# Substitutions in a minibinder against 3-methyl-2-oxobutanoate hydroxymethyltransferase

The binder covered a pocket of 3-methyl-2-oxobutanoate hydroxymethyltransferase lined by strands, along with surrounding loops and helices that presented hydrophobic patches and several lysines.

Target sequence: MITVNTLQKMKAAGEKIAMLTAYESSFAALMDDAGVEMLLVGDSLGMAVQGRKSTLPVSLRDMCYHTECVARGAKNAMIVSDLPFGAYQQSKEQAFAAAAELMAAGAHMVKLEGGVWMAETTEFLQMRGIPVCAHIGLTPQSVFAFGGYKVQGRGGKAQALLNDAKAHDDAGAAVVLMECVLAELAKKVTETVSCPTIGIGAGADCDGQVLVMHDMLGIFPGKTAKFVKNFMQGHDSVQAAVRAYVAEVKAKTFPAAEHIFAD

Starting binder, 79 residues: MAELLRDALADFFGVDRDDPEFQRLARDLERYIERNPEELEAEYRELGPSEFALDAVPSFLIDYAENAPDPRPFQVHFV

The predicted pose of the binder on its target:
């Protein structure tokens, strides 16, 4: 079974971590068999599964339901479940109660969004036996807040992101996840923190990669972000597409130059 | 600043700036900018072009997904 120690050993060895979102048992089993190390039960289910215009309405009950489904399908992969908006931001004690429900539903780790201001909650959960994936960079749950990152003095967002990553790493975070971050900055974060980093739209130098399952399988008819590759192209089955994703992450051939944000 | 964001938005999707569907999206971007132009310009000056675009384009797209009558041509899934 994939553990926090497994991920730390993979970072130390330079072996890339493959992560995908999963929301139910059949895809969880397929991804696990294909060698995906981490399955994210993401609040992205609000849009990708429930058809909503936002992820904010996703409830803790929804997250527990889908966590149970994924847990029935996965045998080896680590299950990471999102704490949904409103279930954890108020206090570290609120976060613990919600995280404990997700762990009881079958999660091995919880994901929360926020920089330095969330590091105390990361520490609180980690000290109580709940591994944390700290999501920094673009944090979808707080996009409407004008009180996002406020850097004291006149440092740029680059220094703020480094501070965020260090704060979570110092707090004991098991993983730092970066979304929509310049590739060179994500590389610097990865070299600075001791824990593994996972990227989406953050370049090839993170310790691993994540994509939304529905995007990398080409399910939706619209345009996708540049950081998405459709792995169904050139393959005859969903299983083959997922195996290709794992192979390309580990070979560092995905993300390619067209999939990254560069200065 | 507005031209930078339009170019970054087209690049974000890998689409031609002259595409009629993209031009409709770009008009929605213009309206988004007009809500708080002074705040966006201040962020642009603080962050520089690349970091500003990485912040502002996804923020616009989340707003677009919630508020557009039919966002599906440009609906993006974040984790």
């Amino acid at each position: 079974m994939i553990t926090v120690n497994t991920l730390q050993k993979m970072k130390a060895a330079g072996e890339k971590i493959a992560m995908l979102t999963a929301y139910e048992s059949s895809f969880a089993a397929l991804m696990d068999d294909a060698g995906v190390e981490m399955l994210l039960v993401g609040d992205s289910l609000g849009m990708a599964v429930q058809g909503r215009k936002s992820t904010l309405p996703v409830s803790l009950r929804d997250m527990c339901y889908h966590t149970e489904c994924v847990a029935r399908g996965a045998k080896n992969a680590m299950i990471v479940s999102d704490l949904p908006f409103g279930a954890y931001q108020q206090s570290k004690e609120q976060a613990f109660a919600a995280a404990a429900e997700l762990m009881a539903a079958g999660a091995h780790m919880v994901k929360l969004e926020g920089g330095v201001w969330m590091a105390e909650t990361t520490e609180f959960l980690q000290m109580r036996g709940i591994p944390v994936c700290a999501h920094i960079g673009l944090t979808p749950q707080s996009v409407f807040a004008f009180g996002g990152y406020k850097v004291q003095g006149r440092g740029g967002k680059a220094q703020a992101l480094l501070n965020d990553a260090k704060a979570h790493d110092d707090a004991g975070a098991a993983v730092v996840l970066m979304e929509c971050v310049l590739a060179e900055l994500a590389k610097k974060v990865t070299e600075t923190v001791s824990c593994p980093t996972i990227g989406i739209g953050a370049g090839a130098d993170c310790d691993g990669q994540v994509l939304v399952m529905h995007d990398m399988l080409g399910i939706f008819p619209g345009k996708t972000a540049k950081f998405v590759k459709n792995f169904m192209q050139g393959h005859d089955s969903v299983q083959a597409a997922v195996r290709a994703y794992v192979a390309e992450v580990k070979a560092k051939t995905f993300p390619a130059a067209e999939h990254i944000f560069a200065d | 600043m507005a031209e930078l964001l339009r170019d970054a938005l087209a690049d974000f999707f890998g689409v031609d700036r002259d595409d009629p569907e993209f031009q409709r999206l770009a008009r929605d971007l213009e309206r988004y900018i007009e809500r708080n132009p002074e705040e966006l310009e201040a962020e642009y000056r603080e962050l520089g072009p690349s970091e500003f675009a990485l912040d502002a384009v996804p923020s616009f797209l989340i707003d677009y997904a919630e508020n557009a009558p039919d966002p599906r041509p440009f609906q993006v899934h974040f984790v």

All structures were modeled, and every binding effect was predicted from them rather than measured. Each design added one substitution to the best design so far, and only predicted improvements were carried forward.

## 1. L54R

The predicted verdict on L54R was detrimental. In binder helix 4, L54 had rested against target C180, V181, L182 and F261. Arginine kept only L182 and F261, suggesting that its charged tip suited this hydrophobic patch poorly.

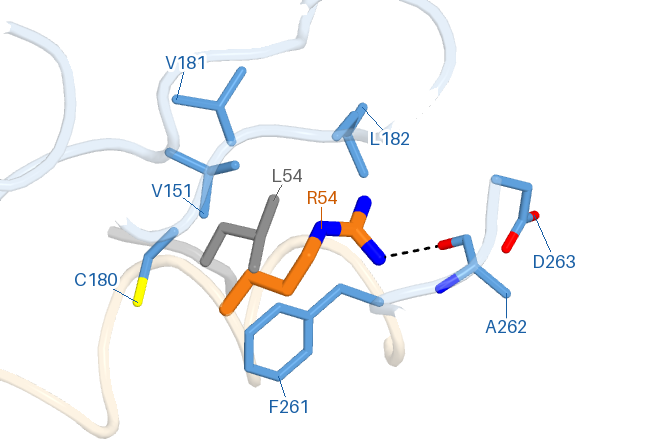
L54R near target C180, V181, L182 and F261, with the old side chain gray, the new one orange and target residues blue. Only one of the repeated predictions is pictured each time, with dashes for its possible hydrogen bonds; the discussion ignores those that don't recur across predictions.

## 2. F78R

With F78R, predicted binding fell below that of the best design so far. F78, in the binder's C-terminal tail, had touched target L138, P140, E179 and C180. Arginine lost C180 and formed no salt bridge with E179, so it probably brought an unpaired charge into a partly nonpolar site.

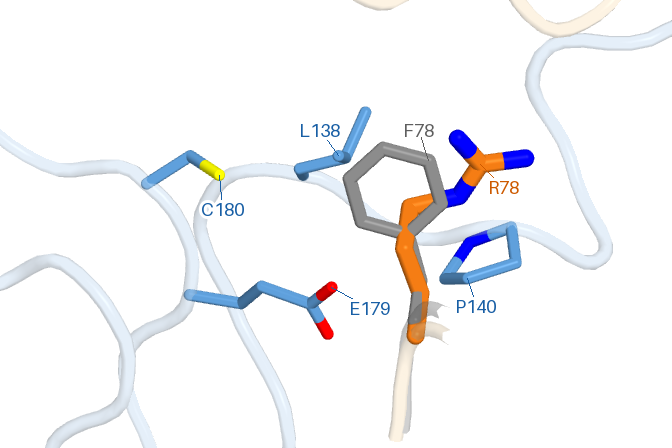
F78R with target L138, P140, E179 and C180.

## 3. F12L

Predicted affinity for F12L was severely compromised. In binder helix 1, F12 had nestled against target A225, F227 and F261, with a backbone hydrogen bond to K226. The leucine design could not be placed reliably, leaving its contacts unknown. The aromatic ring may have been an anchor that the smaller leucine could not replace.

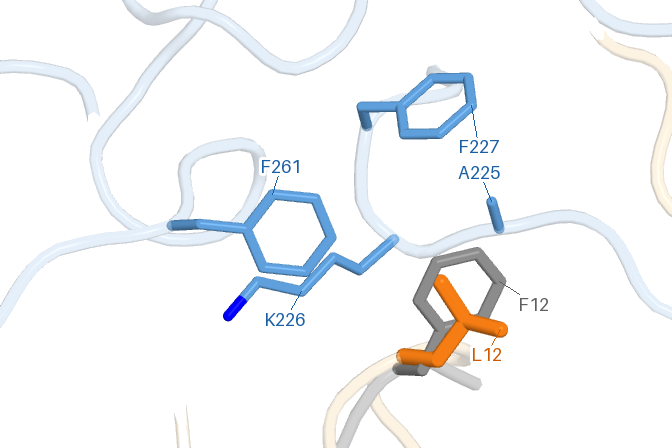
F12L with target A225, K226, F227 and F261.

## 4. P73Y

P73Y left the binder weaker in the prediction. This tail position kept its backbone hydrogen bond to target K223, but the binder shifted, losing contacts with target K53, P140 and L182 while gaining L177. Proline's rigidity may have helped set the tail's path.

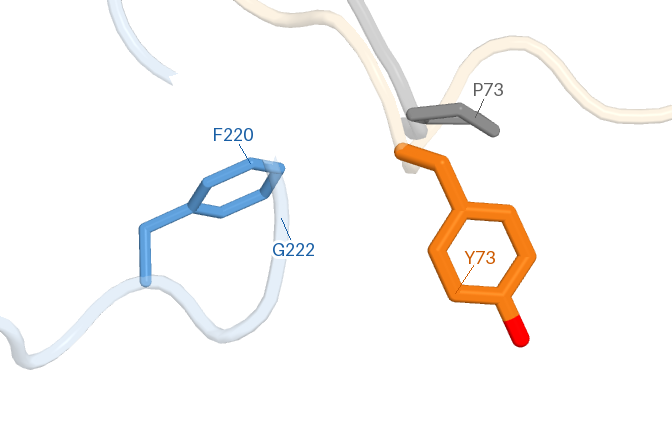
P73Y with target F220 and G222.

## 5. E39A

The E39A design's computed affinity stayed about level with the best design so far. Neither residue at this binder helix 3 position contacted the target steadily, which probably explained the tolerance. Binder A68 lost its backbone hydrogen bond to target K53 at no evident cost.

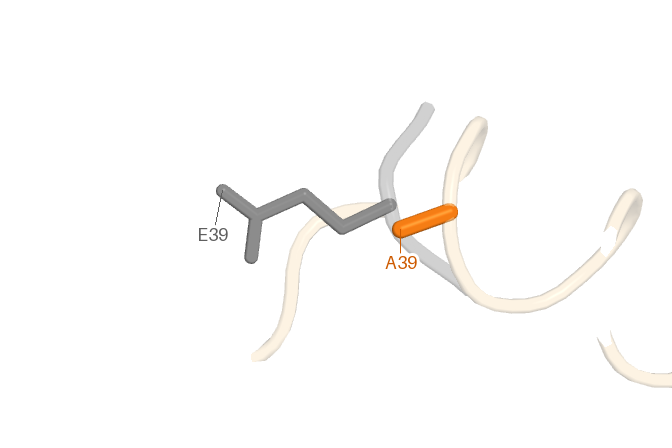
E39A, with the old binder laid onto the new pose and no target residue close enough to draw.

## 6. P58Y

P58Y was predicted to be inconsequential. Proline in binder helix 4 had touched target L138, and tyrosine also reached F146. That gain may have been offset as binder S50, L54 and I62 lost target L182, C180 and P140, respectively.

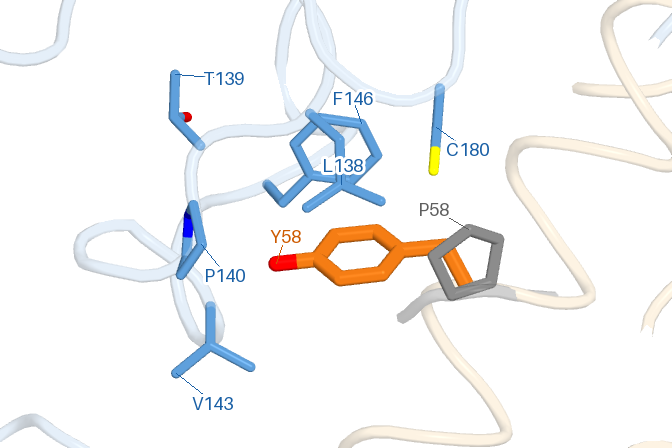
P58Y with target L138, P140, F146 and C180.

## 7. E39F

With E39F, the binder ranked below the best design so far in predicted binding. Unlike glutamate, phenylalanine lay steadily against target K150, while binder S50 lost target L182. These contacts did not clearly explain the decline. Since alanine was tolerated, the bulky ring was a likelier cause than the missing charge.

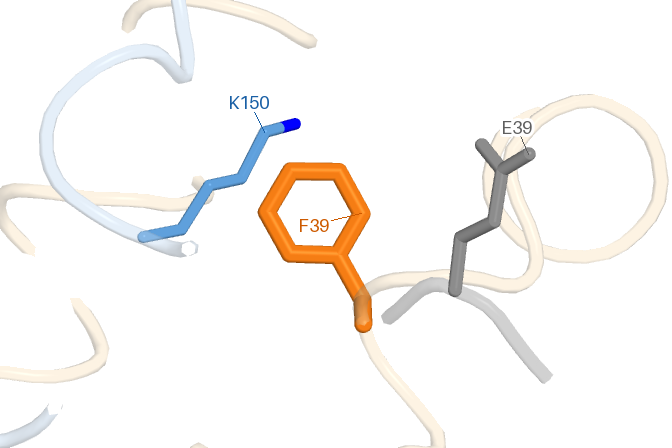
E39F beside target K150, with the old binder laid onto the new pose.

## 8. L54K

Modeled affinity for L54K was compromised. Lysine formed a salt bridge with target D263 but gave up C180, V181 and F261, and binder S50 lost its hydrogen bond to D263. The new charge pair apparently could not repay those losses.

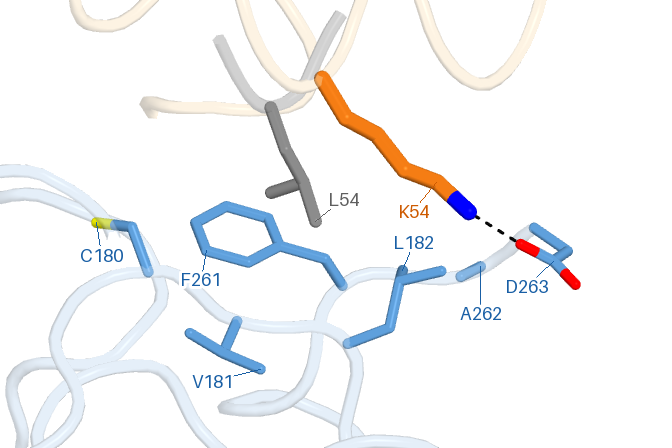
L54K with target C180, V181, L182, F261 and D263.

## 9. F78H

F78H produced a weaker predicted binder. Histidine retained target L138, P140 and E179 and added a hydrogen bond to E179 but, like arginine, lost C180. Together, these designs suggested that phenylalanine's nonpolar surface mattered more here than a polar partner for the glutamate.

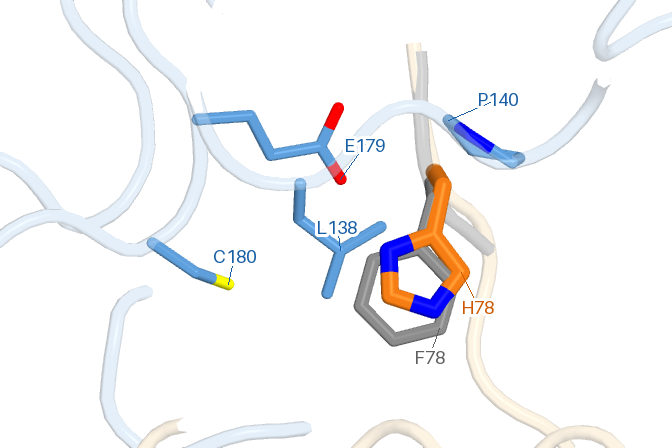
F78H with target L138, P140, E179 and C180.

## 10. L54W

The L54W design's expected affinity sank below the best design so far. Tryptophan held target C180, L182 and F261 but lost V181, as arginine and lysine had. Hydrophobicity alone seemed insufficient, and leucine's compact, branched shape probably fitted better.

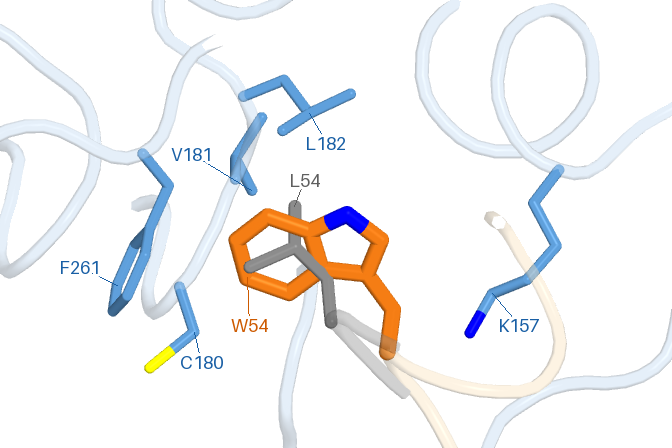
L54W with target K157, C180, V181, L182 and F261.

## 11. S50N

The computed verdict on S50N was detrimental. Serine in binder helix 4 had touched target L182 and hydrogen-bonded to D263. Asparagine exchanged these for a hydrogen bond to the backbone of target A262, and more distant contacts also changed. The longer side chain may have fitted this spot less well.

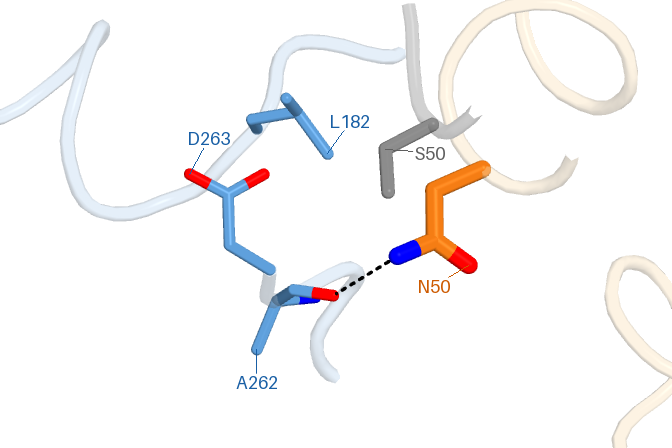
S50N with target L182, A262 and D263.

## 12. G14Q

With G14Q, predicted binding rose above the best design so far. Glycine, in the loop after binder helix 1, had made no lasting target contact. Glutamine lay against target K226 and hydrogen-bonded to the backbone of E258, plausibly extending the interface around binder F12 without disturbing it. G14Q was carried forward.

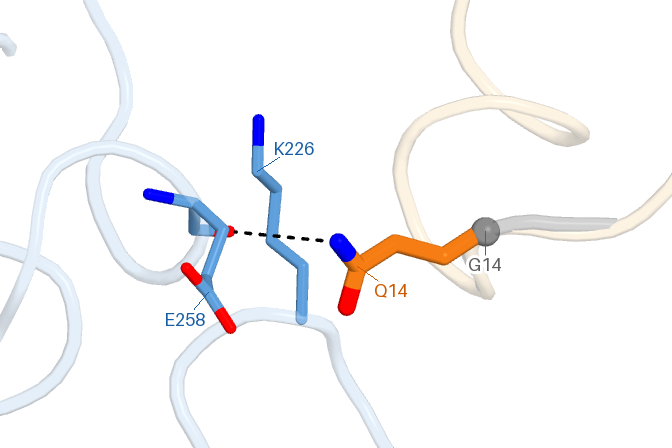
G14Q with target K226 and E258.

## 13. S59H

Predicted affinity improved when S59H was added to the G14Q design. Serine in binder helix 4 had only grazed target V143 and F146. Histidine settled against both, and binder P58 gained target C180. The ring probably filled space that serine had left open. S59H was also kept.

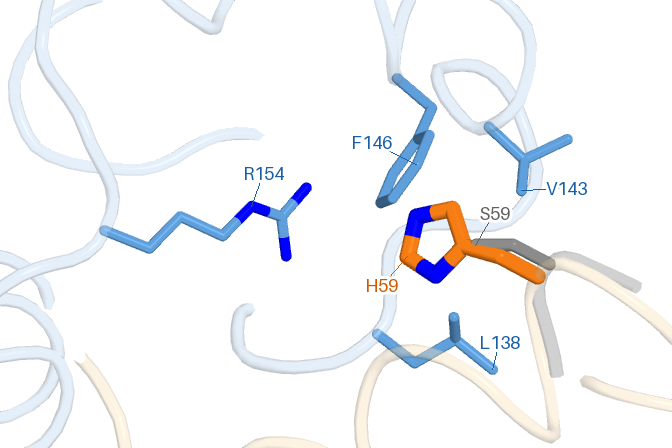
S59H with target L138, V143, F146 and R154.

## 14. V79I

V79I left the binder about as good as the G14Q/S59H design in the prediction. The terminal valine had touched target strand residues L40 and I200, with a backbone hydrogen bond to E179. Isoleucine kept these and added target L177, V210 and a backbone hydrogen bond to K111. Binder H59 lost target F146, possibly canceling the gain. Valine was retained.

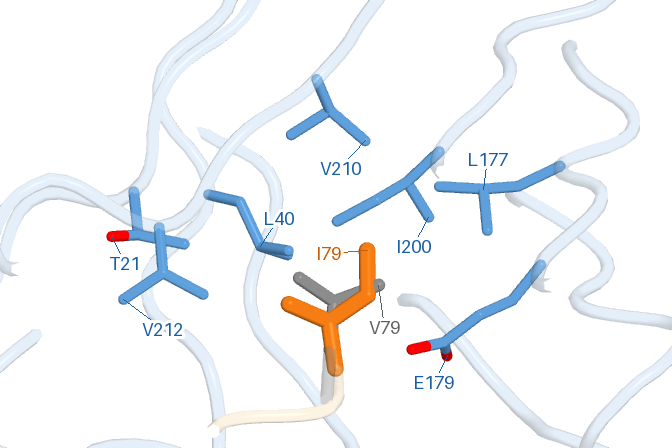
V79I with target L40, L177, E179, I200 and V210.

## 15. L47K

The L47K design's predicted affinity stayed roughly level with the best design so far. Leucine in binder helix 3 had leaned on target K157, whereas lysine only brushed K157 and F146. Binder E51 gained packing and a hydrogen bond with target K157, perhaps compensating. Leucine was retained.

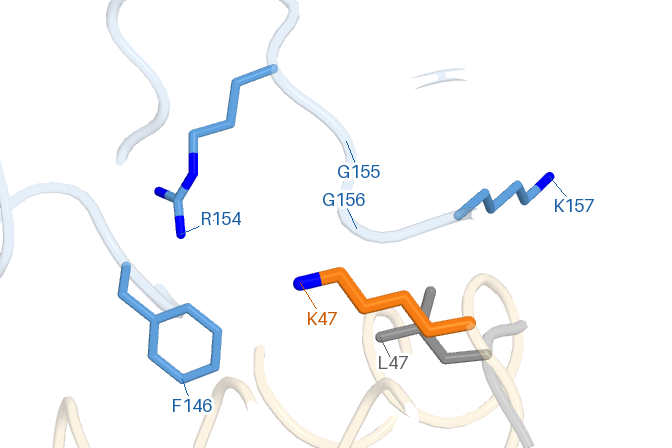
L47K with target F146, R154 and K157.

## 16. G48S

G48S was predicted to be detrimental. Glycine, in the loop before binder helix 4, had no stable target contact, while serine hydrogen-bonded to target D263. Nearby binder residues gained target F261, but binder D11, L47 and S50 lost packing against target K226, K157 and L182, respectively. Glycine may have allowed a turn that serine distorted.

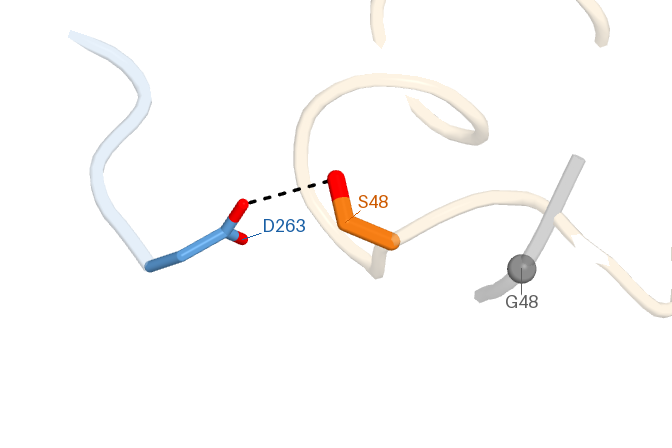
G48S beside target D263, with the old binder laid onto the new pose.

## Final design and the target's preferences

The best design overall combined G14Q and S59H and was predicted to bind better than the start, with a confidently modeled interface.

Final binder: MAELLRDALADFFQVDRDDPEFQRLARDLERYIERNPEELEAEYRELGPSEFALDAVPHFLIDYAENAPDPRPFQVHFV

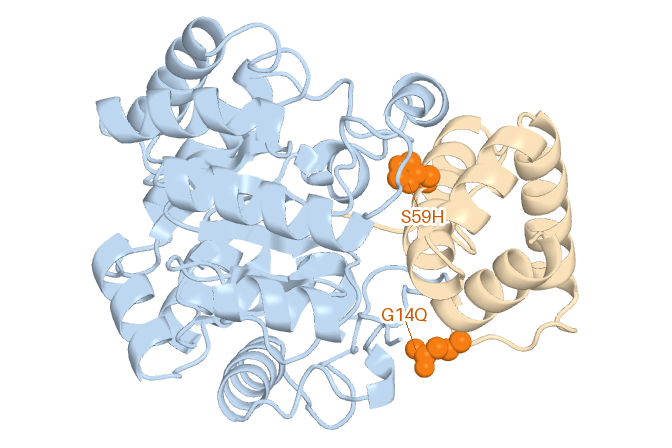
The final complex, with the target pale blue, the binder pale orange and the G14Q and S59H side chains as orange spheres.

The predictions favored closely fitted hydrophobic side chains at the core of the interface: binder F12 against target A225, F227 and F261, binder L54 against target C180, V181, L182 and F261, and binder F78 against target L138, P140 and C180. The binder's terminal position accepted either valine or isoleucine. Binder D11 and D55 formed salt bridges and H77 hydrogen-bonded to target D215, although their importance went untested.

Around that core, the predictions favored side chains that added contacts without displacing others: glutamine at binder position 14 beside target K226, and histidine at 59 against target V143 and F146. They also favored keeping the binder's small S50 and its loop residues G48 and P73, while positions 47 and 58 tolerated the substitutions tried. They disfavored positive charge or extra bulk at 54, polar replacements at 78, phenylalanine at 39 and, most strongly, trading the aromatic ring at 12 for leucine. A new hydrogen bond or salt bridge brought no predicted gain when existing packing was lost along with it.